User: My target is nucleotide reductase subunit C, or possibly one domain of it: MNYEQLEEFLKKTYEEYDCVEVEKDDPVVLVEEGDWINEGKYEYQESIFSDKEKTVFCSVVIGRSGSYFTDWEYADPQYYEVVPKEIKKTIYVAKK

My starting binder is a nanobody: QVQLQESGGGLVQPGGSLRLSCAASGTRVRRKDLGWYRQAPGKERELVASIESNGKTKYAESVEGRFTISRDNVKNTLYLQMNSLKPEDTAMYYCRDERSKSWGQGTQVTVSS

Here is the predicted structure of the unmutated complex.
């Protein structure tokens, strides 16, 4: 699967379900689902999707504003091609 | 089109338990922002519990520790387990899909001795 096919698949699920969603038999998998991150007036949630072989990745970002008291207003998803990057982190542990 | 249907309300004594159900169609409960609200006569509708797409839950202070929101993705149903019920919990209870802003018709919960 190439990136264009991945993105188009995800857009179709949004049209069908009013959310970007995958099921266990789909050719696309959810790799990572983030929390809602508050950025002042707006909150954002990022989810990472991939083909089953994990050769291409799409970041799906959804924004919302408001609250449970003033109602949430949701924006349509934004889609970005992304690639994994591994980093190394040194930790210090007790000797022995 | 999103449609929501509540059930499971009724008359119960203080200290009792009820489980409310909200059957969904035209949407899925999995990975959706969903909520339970209640409205007592003469009062404004208030959030009781919410469950977000990533599974995080939030509760009103008055029900925290007594109520549990959950969902069954196979049955496409949202639940509210209500324990240790008090007369103050008497209200019409509604489920809501936060994105579509759709409401159910409501189910009455009455807590009285």
């Amino acid at each position: 699967m190439n990136y264009e096919q991945l993105e188009e698949f995800l857009k179709k699920t949004y049209e069908e379900y009013d959310c970007v969603e995958v099921e266990k038999d789909d050719p696309v998998v959810l790799v990572e689902e983030g929390d809602w991150i508050n950025e002042g007036k707006y909150e954002y949630q990022e989810s990472i999707f991939s083909d089953k072989e994990k050769t291409v990745f799409c970041s799906v970002v959804i924004g919302r504003s408001g609250s449970y008291f003033t109602d949430w207003e949701y924006a349509d998803p934004q889609y970005y091609e992304v690639v994994p990057k591994e980093i190394k982190k040194t930790i210090y542990v007790a000797k022995k | 089109q999103v449609q929501l249907q509540e059930s499971g309300g009724g008359l119960v004594q203080p200290g009792g338990s009820l489980r409310l159900s909200c059957a969904a169609s035209g949407t899925r409960v999995r990975r959706k922002d969903l909520g339970w609200y209640r409205q007592a006569p003469g009062k404004e509708r208030e959030l009781v519990a919410s469950i977000e797409s990533n599974g995080k839950t939030k509760y009103a202070e008055s029900v925290e520790g007594r109520f549990t929101i959950s969902r069954d993705n196979v049955k496409n149903t949202l639940y509210l387990q209500m324990n240790s019920l008090k007369p103050e919990d008497t209200a019409m209870y509604y489920c809501r899909d936060e994105r579509s802003k759709s409401w159910g018709q409501g189910t009455q919960v009455t807590v009285s001795s």

How does it sit?

Advisor: Every structure and binding effect here is inferred by computation, not observed. Numbering runs sequentially along each chain, without an antibody scheme.

The binder's basic CDR1 residues face an acidic stretch of the target, including Asp18, Glu21 and Glu23, while binder Asp33 and Glu52 pair with target Arg64. CDR2 also reaches target Asp35, Trp36 and Tyr68, and CDR3 lies against target Trp72 and Tyr74. Each design is compared with the parent, the best one so far.

User: Could K56R boost binding?

Advisor: Binder Lys56, in CDR2, forms a salt bridge with target Asp35. Binding is predicted to stay about level, so the parent stays. The arginine finds no lasting partner, and binder Glu98 loses touch with target Trp72. That salt bridge seems dispensable.

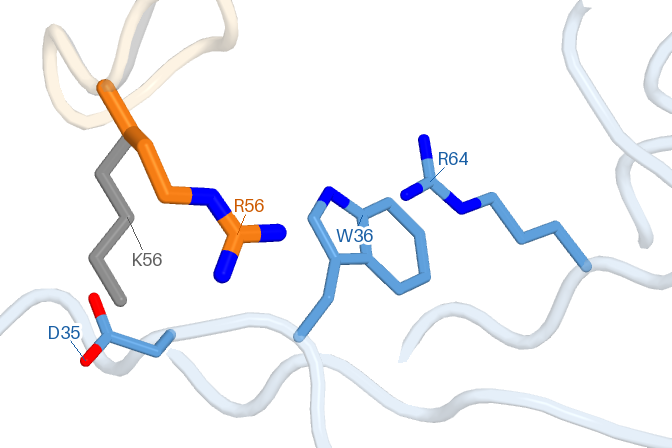
K56R near target Asp35, Trp36 and Arg64, with the old side chain gray, the new one orange and target residues blue. Dashes in these pictures mark polar contacts in a single prediction; the text counts only contacts that most of the models share.

User: Is R31K with D33L favourable?

Advisor: Both are in CDR1. Binder Arg31 pairs with target Glu21 and Glu33 and hydrogen-bonds to Ser47 and the Val20 backbone. Binder Asp33, besides pairing with target Arg64, rests against Tyr74 and hydrogen-bonds to it. The prediction is strongly unfavourable. No reliable pose emerges, and either swap could be responsible.

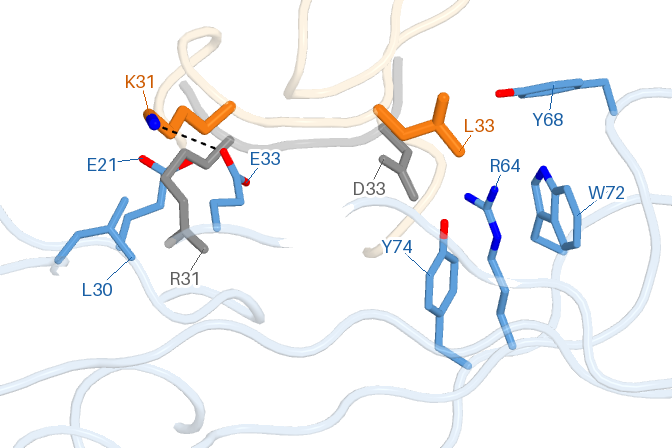
R31K and D33L near target Glu21, Glu33, Arg64 and Tyr74.

User: Does D33F alone, replacing that partner of target Arg64 and Tyr74, cost anything?

Advisor: Yes, predicted binding falls, and the binder's placement becomes uncertain. Phenylalanine suits aromatic neighbours in principle, but presumably cannot replace the charge pairing and hydrogen bond.

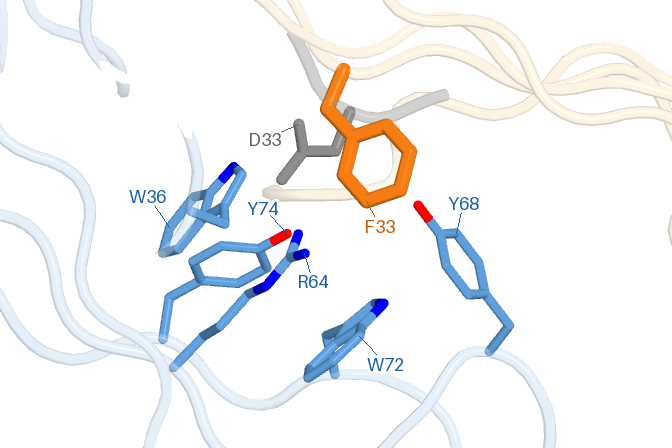
D33F among target Trp36, Arg64, Tyr68 and Tyr74.

User: Does D33W with R99H lose or gain affinity?

Advisor: Besides binder Asp33, this replaces CDR3's Arg99, which lies against target Tyr14, Asp18 and Tyr74, pairs with Asp18, and hydrogen-bonds to Tyr14 and the backbone of Asp18 and Ala75. Predicted affinity drops sharply, with no dependable pose. Losing the aspartate may contribute, but the effects cannot be separated.

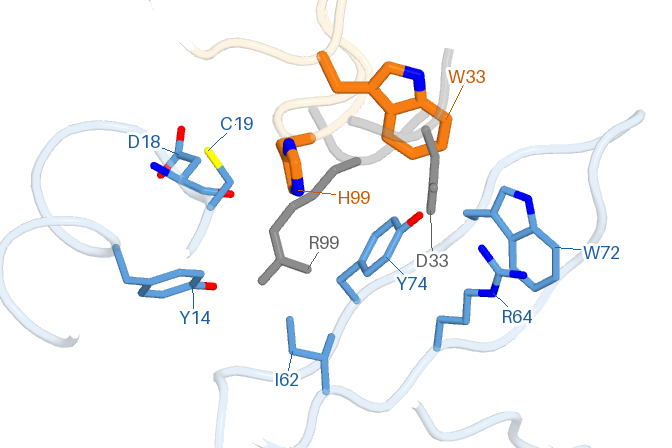
D33W and R99H near target Tyr14, Asp18, Arg64 and Tyr74.

User: Does D33N impair binding? It keeps roughly the shape that meets target Arg64 and Tyr74.

Advisor: Yes, modelled binding is badly impaired, and the complex has no settled arrangement. Asparagine can hydrogen-bond but is neutral, which suggests the negative charge itself matters.

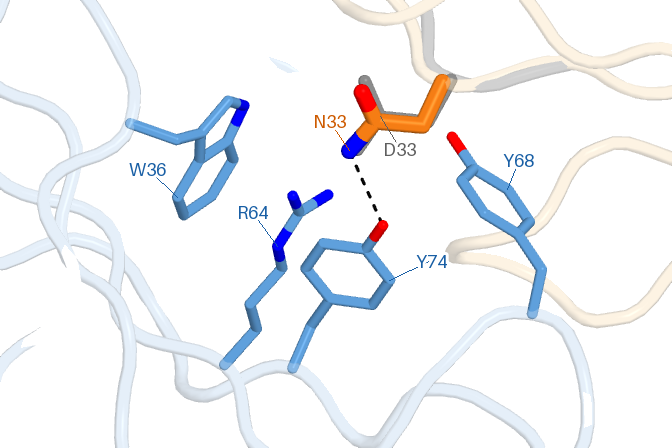
D33N near target Arg64 and Tyr74.

User: Could R31P with R99L strengthen binding? The first binder arginine reaches target Glu21 and Glu33, the second Asp18 and nearby tyrosines.

Advisor: No, the pair is predicted to weaken it. Proline could distort CDR1, and both swaps remove charge from an acidic surface, but without a trustworthy pose or separate swaps the cause is open.

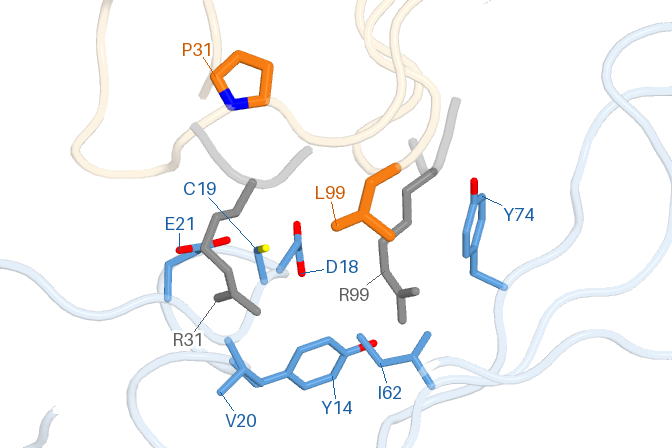
R31P and R99L near target Tyr14, Asp18, Glu21 and Tyr74.

User: Is R28T with R99E a favourable change?

Advisor: Binder Arg28, in CDR1, leans on target Tyr17, hydrogen-bonds to it and pairs with Glu23; binder Arg99 pairs with target Asp18. The change is computed to be very unfavourable and leaves the pose unresolved. Glutamate might repel Asp18, but losing Arg28 could also explain it.

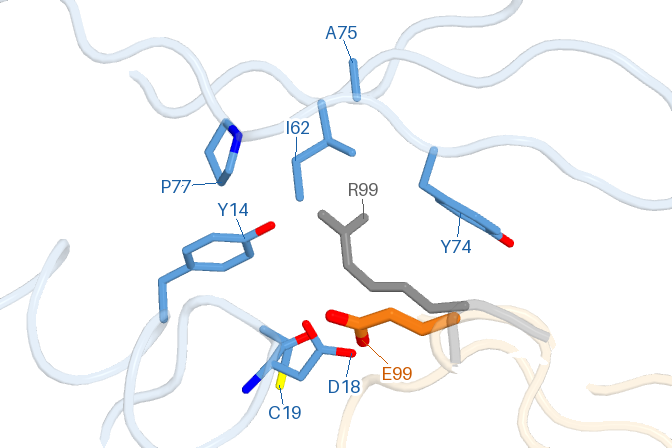
R99E, laid onto the parent's pose, near target Tyr14, Asp18 and Tyr74.

User: Is there a cost to R31N alone, given the arginine's links to target Val20, Glu21, Glu33 and Ser47?

Advisor: Yes, binding is expected to weaken. The asparagine only grazes target Leu30 and Glu33, and binder Arg30 loses its salt bridge to target Glu21. Binder Arg28 and Asn54 gain contact with target Glu23 and Gly34 respectively, apparently too little to compensate.

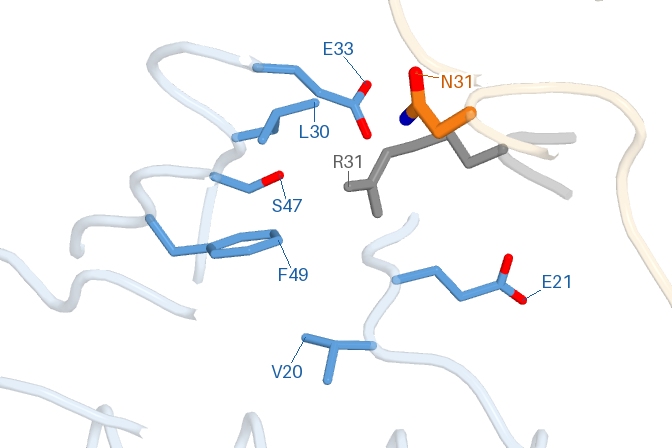
R31N near target Glu21, Leu30, Glu33 and Ser47.

User: Does R31S, replacing the same arginine, lose or gain affinity?

Advisor: Neither, by prediction, so the parent is kept. Serine nestles against target Cys19 and Glu21 and hydrogen-bonds to the latter. Binder Arg28 gains a salt bridge to Glu21 and closer contact with Glu23. Staying engaged with this target loop may matter more than having a charge at binder position 31.

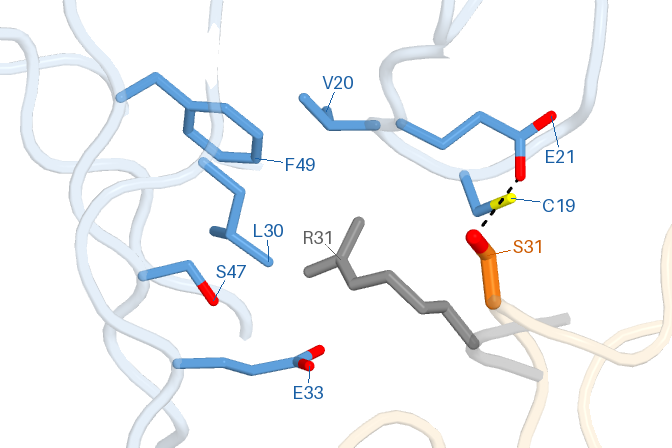
R31S near target Cys19, Val20, Glu21 and Glu33.

User: Does R96S impair binding? This binder arginine in CDR3 pairs with target Asp71.

Advisor: Yes, predicted binding is weaker, and no clear pose forms. Serine is short and uncharged, so the missing salt bridge is a plausible cause.

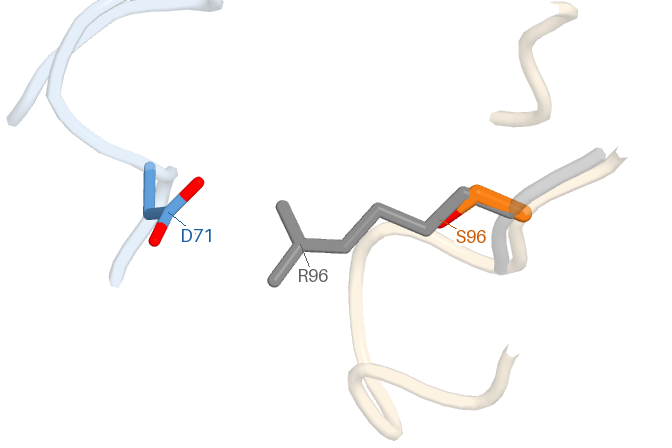
R96S beside target Asp71.

User: Could E98I with R99S boost binding?

Advisor: Binder Glu98, in CDR3, lies against target Tyr68, Trp72 and Tyr74, next to binder Arg99 and its network around target Tyr14 and Asp18. Yes, binding is predicted to improve, and this design becomes the parent.

Ile98 contacts target Tyr68 and Trp72, while Ser99 touches only Tyr74. In CDR1, binder Arg28 now touches target Glu21, and binder Arg31 rests against Cys19 and Glu21 but loses its Glu21 salt bridge. A hydrophobic side chain probably suits the aromatic patch better than an acid, though neither swap can be credited alone. Arg99's network appears unnecessary in this combination.

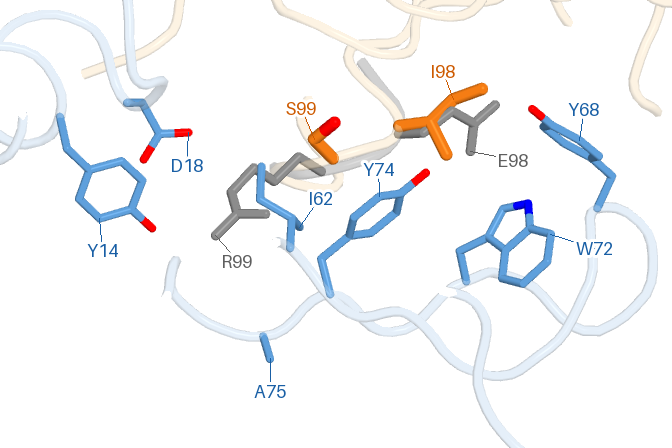
E98I and R99S near target Asp18, Tyr68, Trp72 and Tyr74.

User: On this new parent, is D33N with N54T favourable?

Advisor: Binder Asp33 still meets target Arg64 and Tyr74. Binder Asn54, in CDR2, touches target Glu33 and hydrogen-bonds to Asp35 and the Gly34 backbone. The pair is predicted to be highly unfavourable, with no credible pose. D33N was damaging alone, so this says little about threonine.

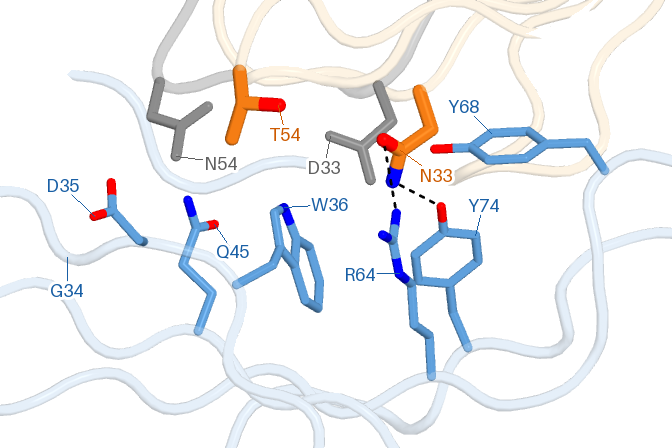
D33N and N54T near target Gly34, Asp35, Arg64 and Tyr74.

User: Does R30K with E52S cost anything?

Advisor: Binder Arg30, in CDR1, pairs with target Glu21 and hydrogen-bonds to the Val22 backbone. Binder Glu52, in CDR2, sits against target Trp36, pairs with Arg64 and hydrogen-bonds to Tyr68. Yes, the predicted cost is large, and the pose is indeterminate. Removing an acid from beside Arg64 may hurt, but the lysine could contribute too.

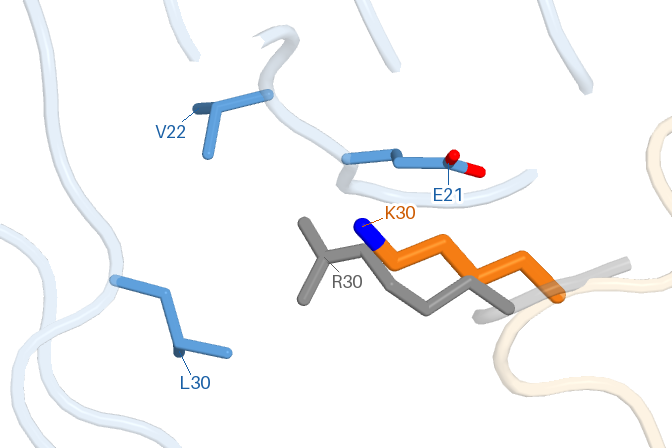
R30K near target Glu21, Val22 and Leu30.

User: Does D33L by itself lose or gain affinity, in place of the link to target Arg64 and Tyr74?

Advisor: It loses much of its predicted affinity. Leucine contacts target Tyr68 and Trp72 instead. Binder Ser50 and Ile98 come away from Tyr68, and binder Glu52 from target Trp36. Hydrophobic contact seems a poor substitute for this salt bridge.

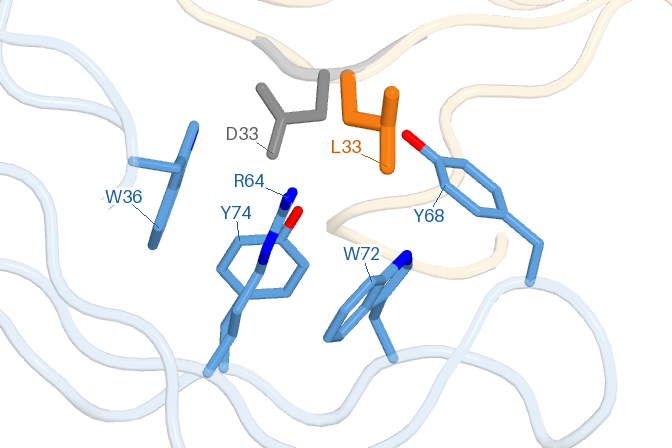
D33L among target Arg64, Tyr68, Trp72 and Tyr74.

User: Does N54Y with R96K impair binding? Binder Asn54 meets target Glu33 through Asp35, and binder Arg96 pairs with Asp71.

Advisor: Yes, severely in the prediction, which cannot place the binder with any certainty. Tyrosine may be too bulky, or lysine may pair less well with Asp71; neither is isolated.

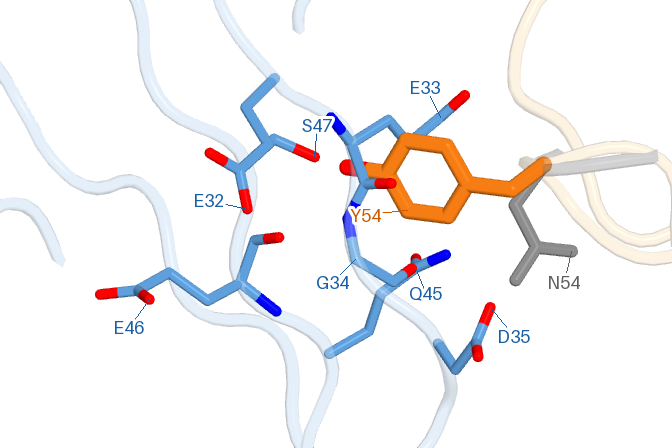
N54Y, laid onto the parent's pose, near target Glu33, Gly34, Asp35 and Gln45.

User: Could R28K boost binding? The binder's arginine now touches target Tyr17 and Glu21, hydrogen-bonds to the tyrosine and pairs with Glu23.

Advisor: No, it is expected to reduce binding greatly. Lysine keeps those contacts except for the Tyr17 hydrogen bond. Arginine's flat, hydrogen-bonding head may therefore matter beyond its charge, although so small a difference hardly explains the whole drop.

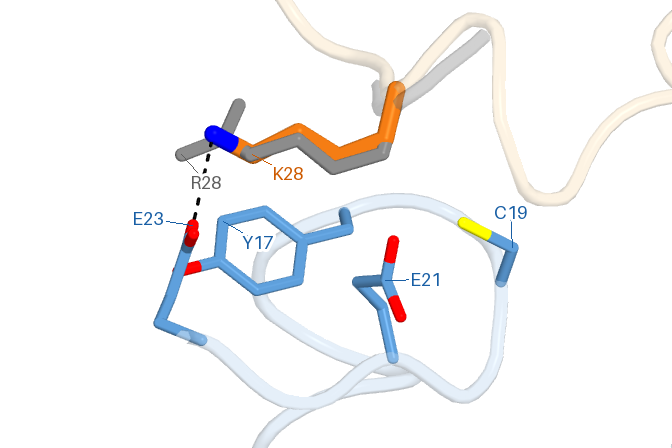
R28K near target Tyr17, Glu21 and Glu23.

User: Is R31N with S50L favourable?

Advisor: In this parent, binder Arg31 contacts target Cys19, Val20, Glu21, Glu33 and Ser47, and CDR2's Ser50 touches target Tyr68. The computed result is strongly unfavourable, without a convincing pose. R31N already hurt on the earlier parent; leucine might add crowding, but its share is unknown.

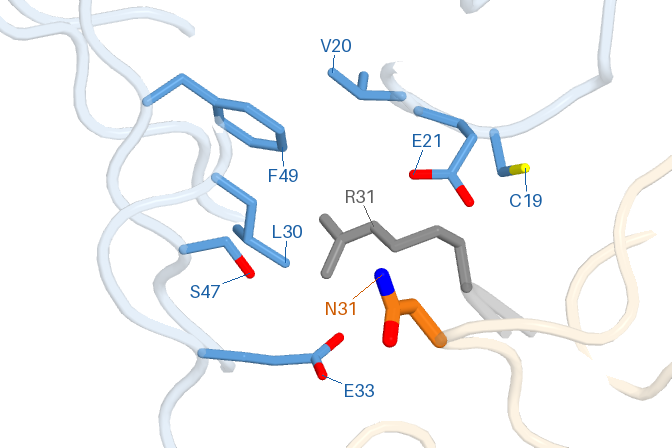
R31N, laid onto the parent's pose, near target Cys19, Glu21, Glu33 and Ser47.

User: Does K58F cost anything? Binder Lys58, in CDR2, rests against target Tyr68 in the parent.

Advisor: No, predicted binding improves, making this the new parent. Phenylalanine only brushes Tyr68, but binder Ser50 gains a hydrogen bond to that tyrosine, and binder Lys101 a salt bridge to target Asp71. The benefit may be indirect, since the ring's own contact does not explain it.

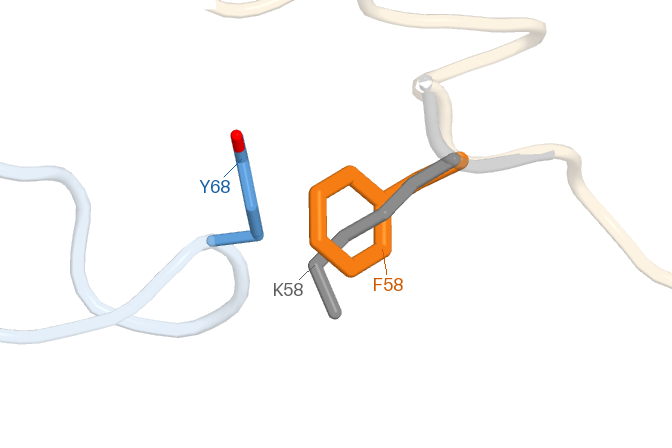
K58F beside target Tyr68.

User: Does R28T alone lose or gain affinity, replacing the arginine that spans target Tyr17, Glu21 and Glu23?

Advisor: Predicted affinity falls steeply, and no firm pose remains. Threonine lacks both the reach and the charge. Together with the lysine result, this suggests a preference for arginine itself.

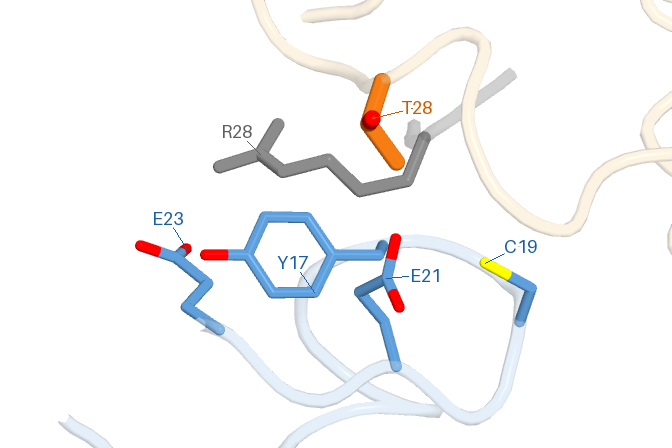
R28T near target Tyr17, Glu21 and Glu23.

User: Which design is best overall?

Advisor: The one carrying K58F, E98I and R99S. It is predicted to bind far better than the start, with moderate confidence in the modelled interface.

Its sequence is: QVQLQESGGGLVQPGGSLRLSCAASGTRVRRKDLGWYRQAPGKERELVASIESNGKTFYAESVEGRFTISRDNVKNTLYLQMNSLKPEDTAMYYCRDISSKSWGQGTQVTVSS

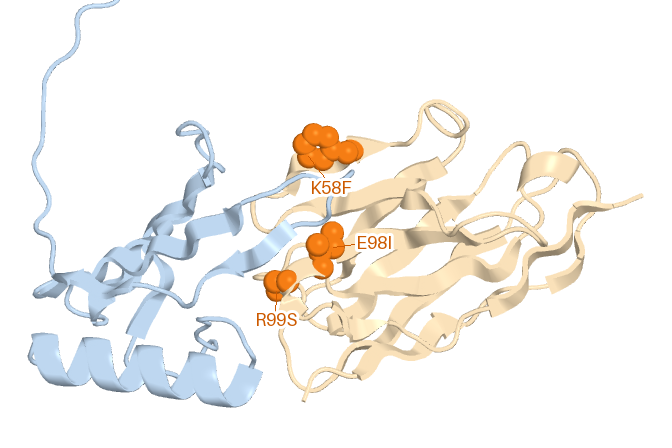
The final complex, with the target pale blue, the binder pale orange and the side chains that differ from the start as orange spheres.

User: What does this target want from a binder?

Advisor: The predictions favor well-placed charges around an aromatic patch. Keep binder Asp33 against target Arg64 and Tyr74, Arg28 across target Tyr17 and Glu23, and Arg96 opposite target Asp71. Binder Arg30 and Glu52 also form salt bridges and seem worth keeping, though they were only changed together.

Near target Tyr68, Trp72 and Tyr74, the predictions favor hydrophobic Ile98 combined with small Ser99 on the binder, plus Phe58 at the edge. Binder position 56 tolerates lysine or arginine, and position 31 arginine or serine, at least in the starting design.

Avoid neutral replacements for binder Asp33, lysine or threonine at 28, asparagine at 31 and serine at 96. Similar shape or charge is no guarantee: both D33N and R28K bring large predicted losses.